# An antibody Fv against a Vibrio DUF2726 domain-containing protein

The target, a DUF2726 domain-containing protein from Vibrio: MPEHKASSHLATPNEQRFYLALKEATPSCYEIHCQVSLMALVQPVDWKNNSRTWAKRMDFVITDHQTKIVVVIELDDSTHNWKKRIKRDKYVNEVLSKHHRLVRFKSQRVYNPAEIREELGFAEELVEHPV

The starting Fv, numbered sequentially along each chain: VH: EVQLQESGPSLVKPSQTLSLTCSVTGDSDSDASRSWIRKFPGNKLEYMGYIVPNGRASYHPSLKSRISITRDTSKNQHYLQLSSVTTEDTATYYCANIFLDYWGEGTLVTVSA VL: DIVLTQSPATLSVTPGDSVSLSCRASQSVIYYLHWYQQKSHESPRLLIKYIELLESGIPSRFSGSGSGTDFTLSINSVETEDFGMYFCQQDFRSLATFGGGTKLEIK

Structure prediction before any mutation:
């Protein structure tokens, strides 16, 4: 049997900080999912030559309580190697944006829930009161 | 050979609702995301919003209270409604796909009393 | 939210000149910066995606460079067909924004 290691956390420390702010920004009528497979969100019509995107995971996906996809979230940063990333990521970004709402946030040390709420369009959501 | 075409009235009175239709032909992907953009006099472009296949839309913050983008995937059409228009809404309105690589011809909408 | 500032507003040149058009973002857009051309009575045309990736059918005299917040569209040896408006556009946020444009005109 090949050797394996257990992960202690689903998300990186940066993603954990964002996740906590995202929880605060997100109304209770939605669900937050981490590390969602790209193939769970889009499937190619023609399966050939798609192996380089099969392992891609999206940082966060928000759904309603019936798992209907509301928005896909990427946590991006500036890197020295952005030229190497552009061609690899172009396909993923364009396939996602064609079919889903995709919102990006810059990686930061501190995240503001109010800014996340505004960017996602949740600041103006009506509060429902089941009476 | 994707082709997009805007249709609707070219003149709208202040306080009325502007309604436009975008029809897409030559695109086998009828469930792709679609968008609306406008160009003001003076060559300023504004991305108004887009709609994804599941019917959810995202809007420019300044327009959120008065914009609606909807779609009919079976007709390969998407629609723009902008309520409470003023003369500042006079612009050429374009529909496009989400990548903004294919644009309609644009339609000039004048808001005038 | 993300403001793109283009300069100069107007650039008057003679065919054969080489030019550079500036676009500056109010905050980093990483590499999500694109360039469009719009000639009179035409719809915008995508020239360059992701800072430097030239779209199919666009002449090689067009090039893009920059990173983060500062970006440049360069045209090496302007031709008469190149006159018109040029816009930068970001889609780092889910809602795109455009720069104010640079008008390239014949001197």
């Amino acid at each position: 049997m090949p050797e394996h290691k257990a992960s202690s956390h689903l998300a990186t420390p940066n993603e954990q900080r964002f996740y906590l702010a995202l929880k605060e920004a997100t109304p209770s009528c939605y669900e937050i999912h981490c590390q969602v497979s790209l193939m769970a969100l889009v499937q190619p019509v023609d399966w050939k030559n798609n192996s380089r995107t099969w392992a891609k995971r999206m940082d966060f996906v928000i759904t309603d309580h019936q798992t209907k996809i509301v928005v896909v979230i990427e946590l991006d940063d500036s890197t020295h190697n952005w030229k190497k990333r552009i061609k690899r990521d172009k396909y993923v970004n364009e396939v996602l944006s064609k079919h889903h709402r995709l919102v990006r946030f810059k990686s930061q040390r501190v995240y503001n829930p109010a800014e996340i709420r505004e960017e996602l369009g949740f600041a103006e959501e009506l509060v429902e009161h089941p009476v | 050979e994707v082709q997009l075409q805007e249709s609707g009235p070219s003149l709208v009175k202040p306080s009325q609702t502007l309604s436009l239709t975008c029809s897409v032909t030559g695109d086998s992907d009828s469930d792709a995301s679609r968008s609306w953009i406008r160009k003001f006099p003076g060559n300023k472009l504004e991305y108004m919003g887009y709609i994804v296949p599941n019917g959810r839309a995202s809007y420019h913050p300044s327009l959120k209270s008065r914009i609606s983008i909807t779609r009919d995937t079976s007709k390969n059409q998407h629609y723009l409604q902008l309520s409470s228009v003023t003369t500042e809404d006079t612009a050429t309105y374009y529909c496009a796909n989400i990548f903004l690589d294919y644009w309609g011809e644009g339609t000039l909408v004048t808001v005038s009393a | 939210d993300i403001v793109l500032t283009q300069s100069p507003a107007t650039l008057s040149v003679t065919p054969g000149d080489s030019v550079s058009l500036s676009c500056r973002a109010s905050q980093s857009v990483i590499y999500y910066l694109h360039w469009y051309q719009q000639k009179s009575h035409e719809s915008p045309r995508l020239l360059i995606k992701y800072i430097e990736l030239l779209e199919s059918g666009i002449p090689s005299r067009f090039s893009g460079s920059g990173s983060g917040t500062d970006f440049t569209l360069s045209i090496n040896s302007v031709e008469t067909e190149d006159f018109g408006m040029y816009f930068c556009q970001q889609d780092f946020r889910s809602l795109a924004t455009f720069g104010g444009g640079t008008k390239l005109e014949i001197k």

All structures and outcomes here are computed predictions, untested by experiment.

## The heavy-chain loops and the target helices

What does heavy S30T do in the first round, at a CDR-H1 serine with no lasting target contact? Predicted affinity is about unchanged, so the starting design remains the reference, the best so far. Threonine also stays clear of the target, which probably leaves its extra methyl group little to do.

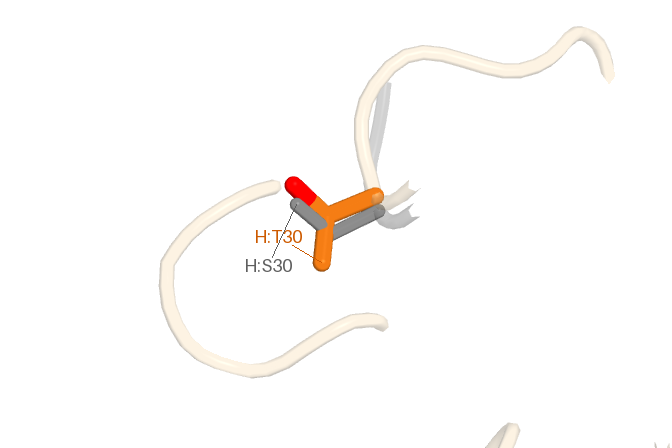
Heavy S30T, with no target residue near enough to draw; close-ups show old side chains gray, new ones orange and target residues blue. Throughout, dashed lines are the polar contacts of just the one model drawn; the text follows the consensus of the predictions, so the two can differ.

What about heavy D29E/N54R, where D29 forms a salt bridge with target K98, and N54 touches target K68 and hydrogen-bonds to the I69 backbone? The pair underperforms badly in silico and is dropped. No reliable binding mode emerges. Arginine may be repelled by K68, or glutamate may be too long for the bridge.

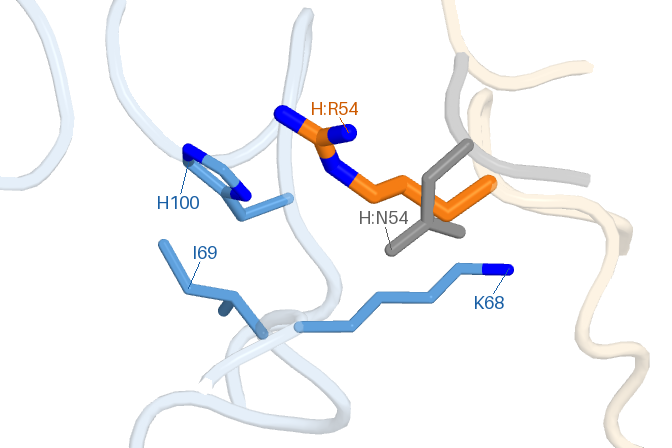
Heavy N54R beside target K68, I69 and H100.

How does heavy F99H with light E52I fare, when F99 rests on target E94, S97 and K98, and E52 pairs with target K83? Predicted affinity is higher, and this becomes the reference. The histidine lies against E94, while the isoleucine trades the salt bridge for packing on W82 and K83. Histidine may suit its polar surroundings and isoleucine the tryptophan, but their contributions cannot be separated.

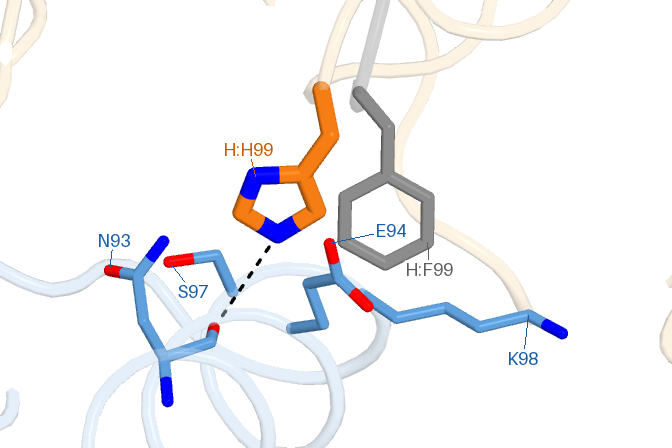
Heavy F99H among target N93, E94, S97 and K98.

## Around target R101 and E119

What follows from heavy R56F, at a CDR-H2 arginine that touches target V70, pairs with E125 and sits near R101? It outperforms the reference in silico and is carried forward. Phenylalanine packs against R101. Replacing repulsion between two arginines with a ring-to-arginine contact likely outweighs the lost salt bridge.

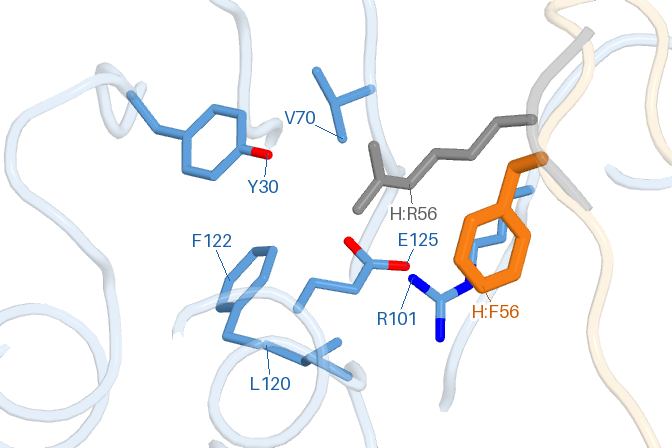
Heavy R56F with target V70, R101 and E125.

And light S94Q, at a CDR-L3 serine whose backbone hydrogen-bonds to target E119? Predicted affinity holds about level, and the serine stays. Glutamine keeps that bond, which needs no particular side chain, and adds packing on E119. Light L53 loses contact with target K90, perhaps offsetting the addition.

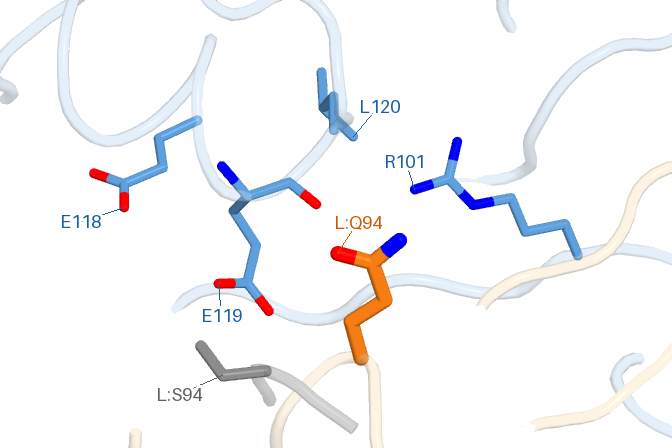
Light S94Q near target R101 and E119, with the old binder laid onto the new pose.

## The loops facing target K98, W82 and D76

What happens with heavy S33Y and light I51F, given that S33 hydrogen-bonds to the backbone of target S97 and K98, and I51 leans on target W82? Predicted affinity is far lower, and neither is kept. The complex has no dependable predicted arrangement. Tyrosine plausibly cannot fit where serine tucks against the backbone, though the phenylalanine could also be responsible.

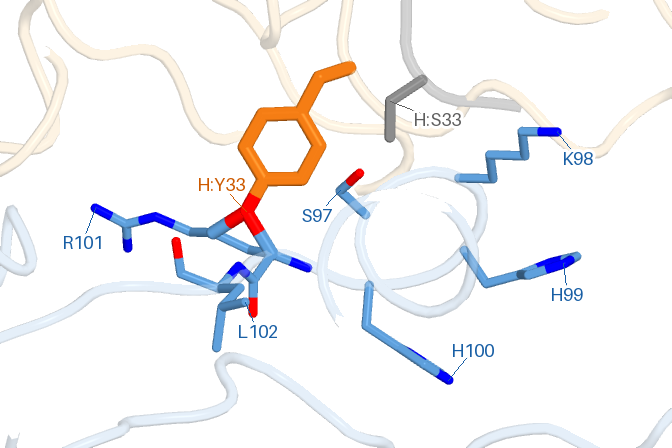
Heavy S33Y along target S97 to L102.

How do heavy A32K and light I30K do, where A32 touches target K98 and I30 touches target D76? This round underperforms in silico and is set aside. Light K30 gains a salt bridge to D76 and a hydrogen bond to target T79. Heavy K32 only grazes K98, however, and heavy D29 loses its bonds to target K98 and H99. Disturbing that cluster may cost more than the new bridge supplies.

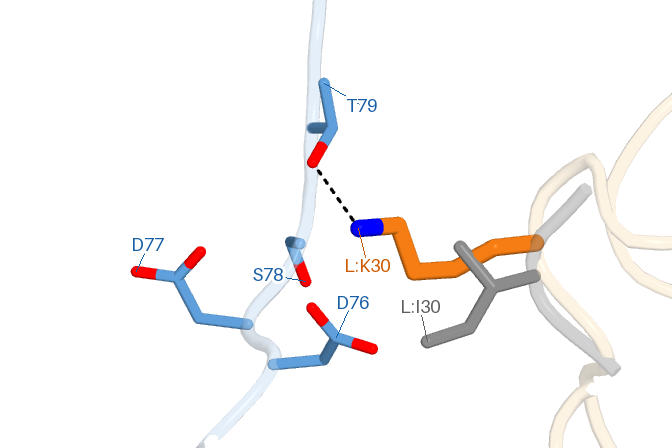
Light I30K beside target D76, D77, S78 and T79.

## The second loop of each chain

What comes of heavy N54Y with light L53Y, when N54 bonds to the target I69 backbone and L53 covers target I86, K87 and K90? Predicted affinity is lower, so the reference stands. Light Y53 touches the same residues as leucine, while heavy Y54 gives up the hydrogen bond and rests on target H100. Light R93 also loses its salt bridge to target E119. The added bulk apparently fails to repay these polar losses.

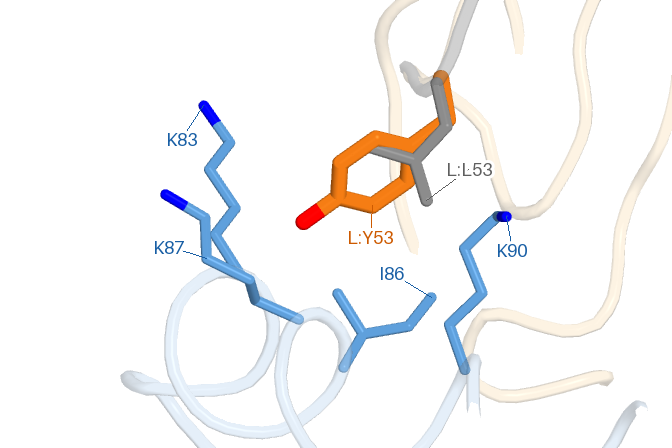
Light L53Y against target K83, I86, K87 and K90.

What about heavy V52P with light I51E, where V52 sits on target H100 and R101, and I51 on target W82? The design underperforms by a wide margin in silico and is discarded. Proline keeps only H100, heavy F56 slips from R101 to V70, and glutamate makes no lasting contact. Lost nonpolar packing at either site could explain the drop.

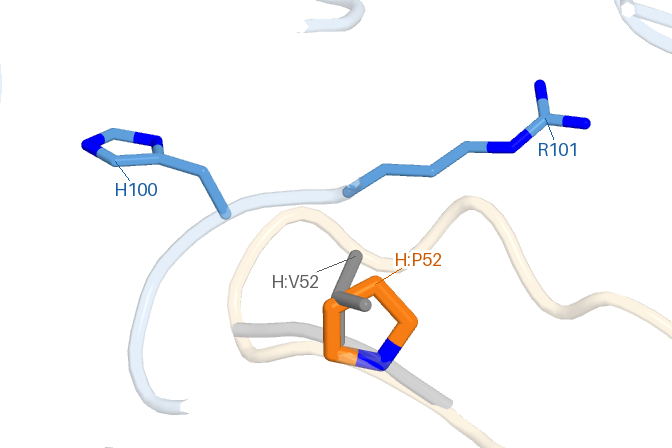
Heavy V52P next to target H100 and R101.

## Around target H100 to K106

How does light D91S/S94Q fare, with D91 now lacking a steady target contact and S94 bonding to target E119 through its backbone? It outperforms in silico and becomes the reference. S91 makes no lasting contact either, but Q94 now hydrogen-bonds to the backbone of target H100 and L102 and packs on L102. Light Q27 and S28 gain hydrogen bonds to target K106. Since S94Q alone was neutral, removing the aspartate seems to matter, perhaps by letting CDR-L3 settle differently. D91S is not tested alone.

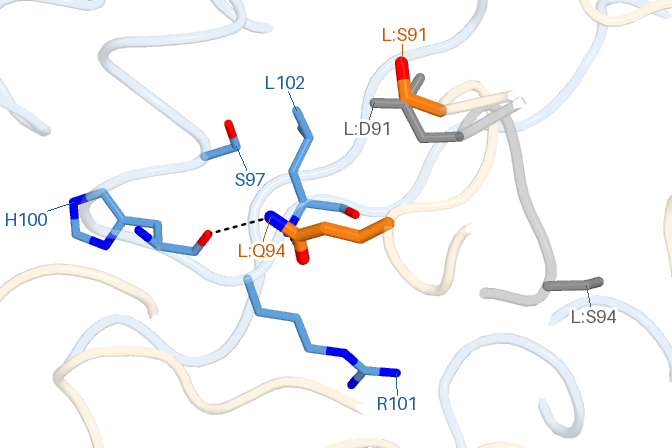
Light D91S/S94Q near target S97, H100, R101 and L102, with the old binder laid onto the new pose.

What does heavy Y50K do, at a tyrosine that only brushes target R101? Predicted affinity is far lower, and the tyrosine stays. Lysine finds no stable partner, and the light chain loses hydrogen bonds to target K106 and H100. The ring may support the surrounding loops, and a positive charge near R101 is probably unwelcome.

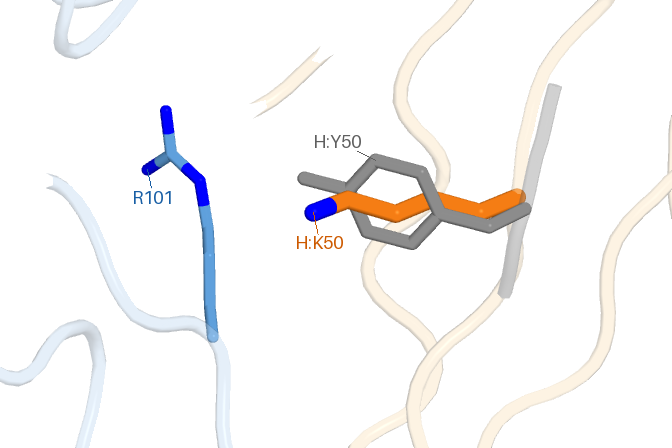
Heavy Y50K near target R101.

## The contacts at target K90, K98 and R104

What results from heavy A32E with light Y50F, where A32 touches target K98 and Y50 lies on target I86 and K90? The pair underperforms in silico and is not retained. Phenylalanine preserves the packing. E32 forms a salt bridge with K98, but heavy D29 loses its own, along with its bond to target H99. The glutamate may simply displace a well-placed partner, although the missing tyrosine hydroxyl could contribute.

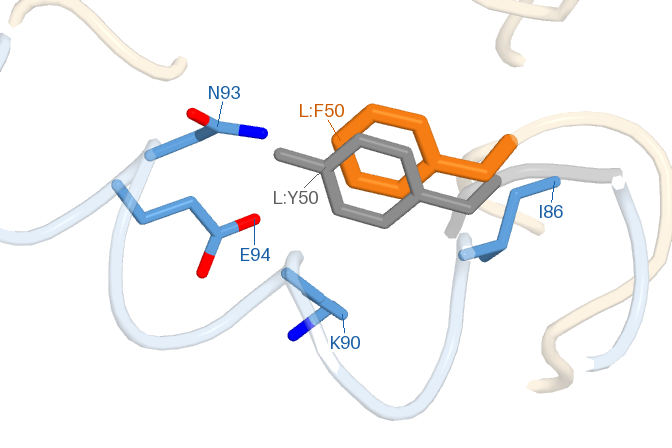
Light Y50F with target I86, K90, N93 and E94.

And heavy A32L alone, at that same alanine against target K98? Predicted affinity is far lower, so alanine remains. Leucine makes a backbone hydrogen bond with K98 but does not pack on it, and heavy S33 loses its K98 packing too. Together with the lysine and glutamate rounds, this suggests room for only a small side chain.

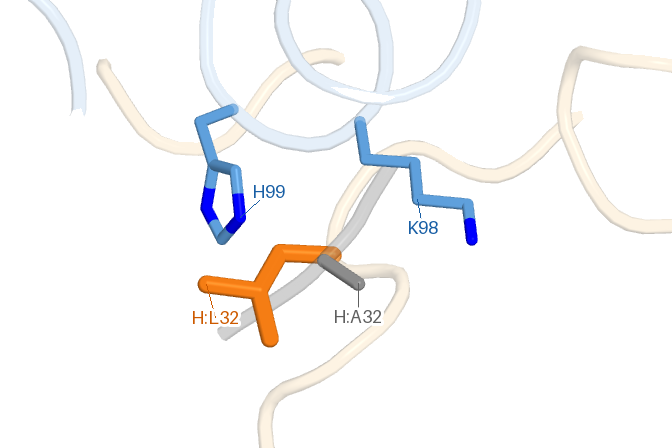
Heavy A32L beside target K98 and H99.

What happens with light S28G/Y32F, when the S28 backbone bonds to target K106, and Y32 hydrogen-bonds to target D76 and R104 while packing on R104? It underperforms in silico, leaving the reference in place. Glycine scarcely reaches K106, and phenylalanine keeps the packing without the hydrogen bonds. Light Q27 and Q94 lose their bonds as well. Either the missing hydroxyl or a more flexible loop could loosen this network.

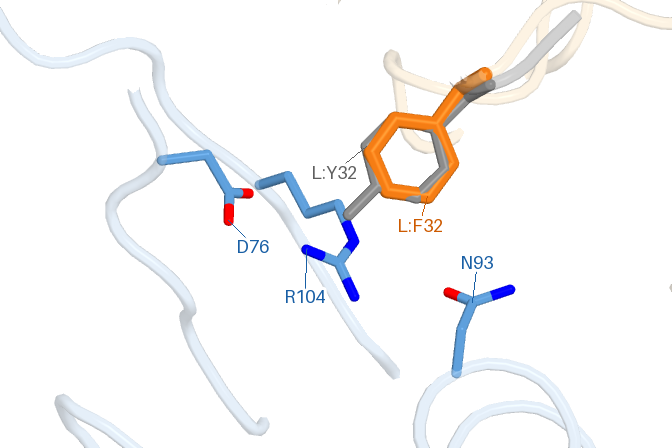
Light Y32F with target D76, N93 and R104.

How does heavy S33A/F56L do, with S33 bonded to the backbone of target S97 and K98, and F56 resting on target R101? Predicted affinity is lower, and both substitutions are dropped. Alanine retains only the backbone-to-backbone bond with K98, and leucine contacts V70 instead of R101. Losing the hydroxyl, the ring or both is the likely cost.

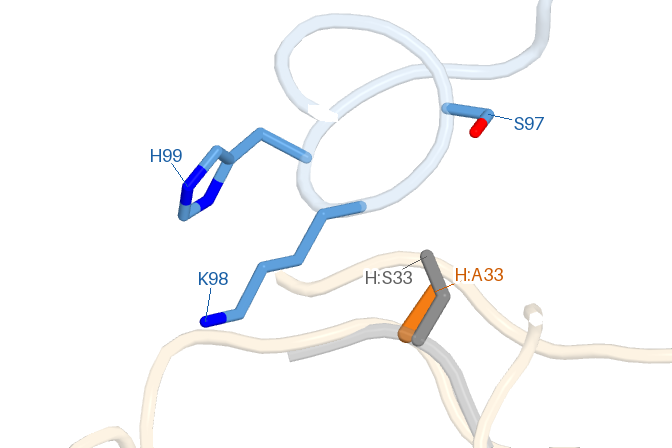
Heavy S33A beside target S97, K98 and H99.

## The whole interface

The best design carries heavy R56F/F99H and light E52I/D91S/S94Q. Its predicted affinity is far higher than the starting design's, and its interface is modelled with confidence.

Its sequence: VH: EVQLQESGPSLVKPSQTLSLTCSVTGDSDSDASRSWIRKFPGNKLEYMGYIVPNGFASYHPSLKSRISITRDTSKNQHYLQLSSVTTEDTATYYCANIHLDYWGEGTLVTVSA VL: DIVLTQSPATLSVTPGDSVSLSCRASQSVIYYLHWYQQKSHESPRLLIKYIILLESGIPSRFSGSGSGTDFTLSINSVETEDFGMYFCQQSFRQLATFGGGTKLEIK

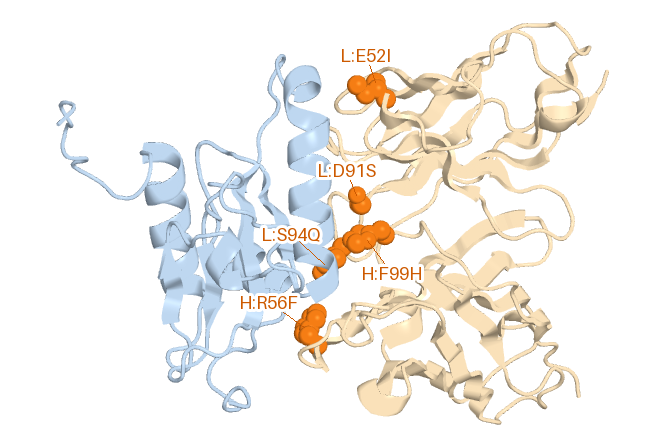
The final complex, with the target pale blue, the binder pale orange and side chains that differ from the start as orange spheres.

What does this target want from a binder? Around target S97 to H99, the predictions favor an aspartate at heavy 29, a small residue at heavy 32 and a serine at heavy 33, with histidine at heavy 99 reaching target E94 and S97. Near target R101, they favor uncharged side chains: heavy Y50, V52 and an aromatic F56.

On the target helix from W82 to K90, they favor nonpolar and aromatic cover from light Y31, Y50, I51, I52 and L53. Along target H100 to K106, they favor hydrogen bonds from light Q27, S28, Y32 and Q94, with serine at light 91 and packing from light F92. Light R93 pairs with target E119.

Much of this rests on paired substitutions or modelled contacts alone. The clearest things to avoid are bulk at heavy 32 and positive charge at heavy 50 or 56. The predictions also caution against removing bonded hydroxyls or adding a salt bridge at the expense of an existing one.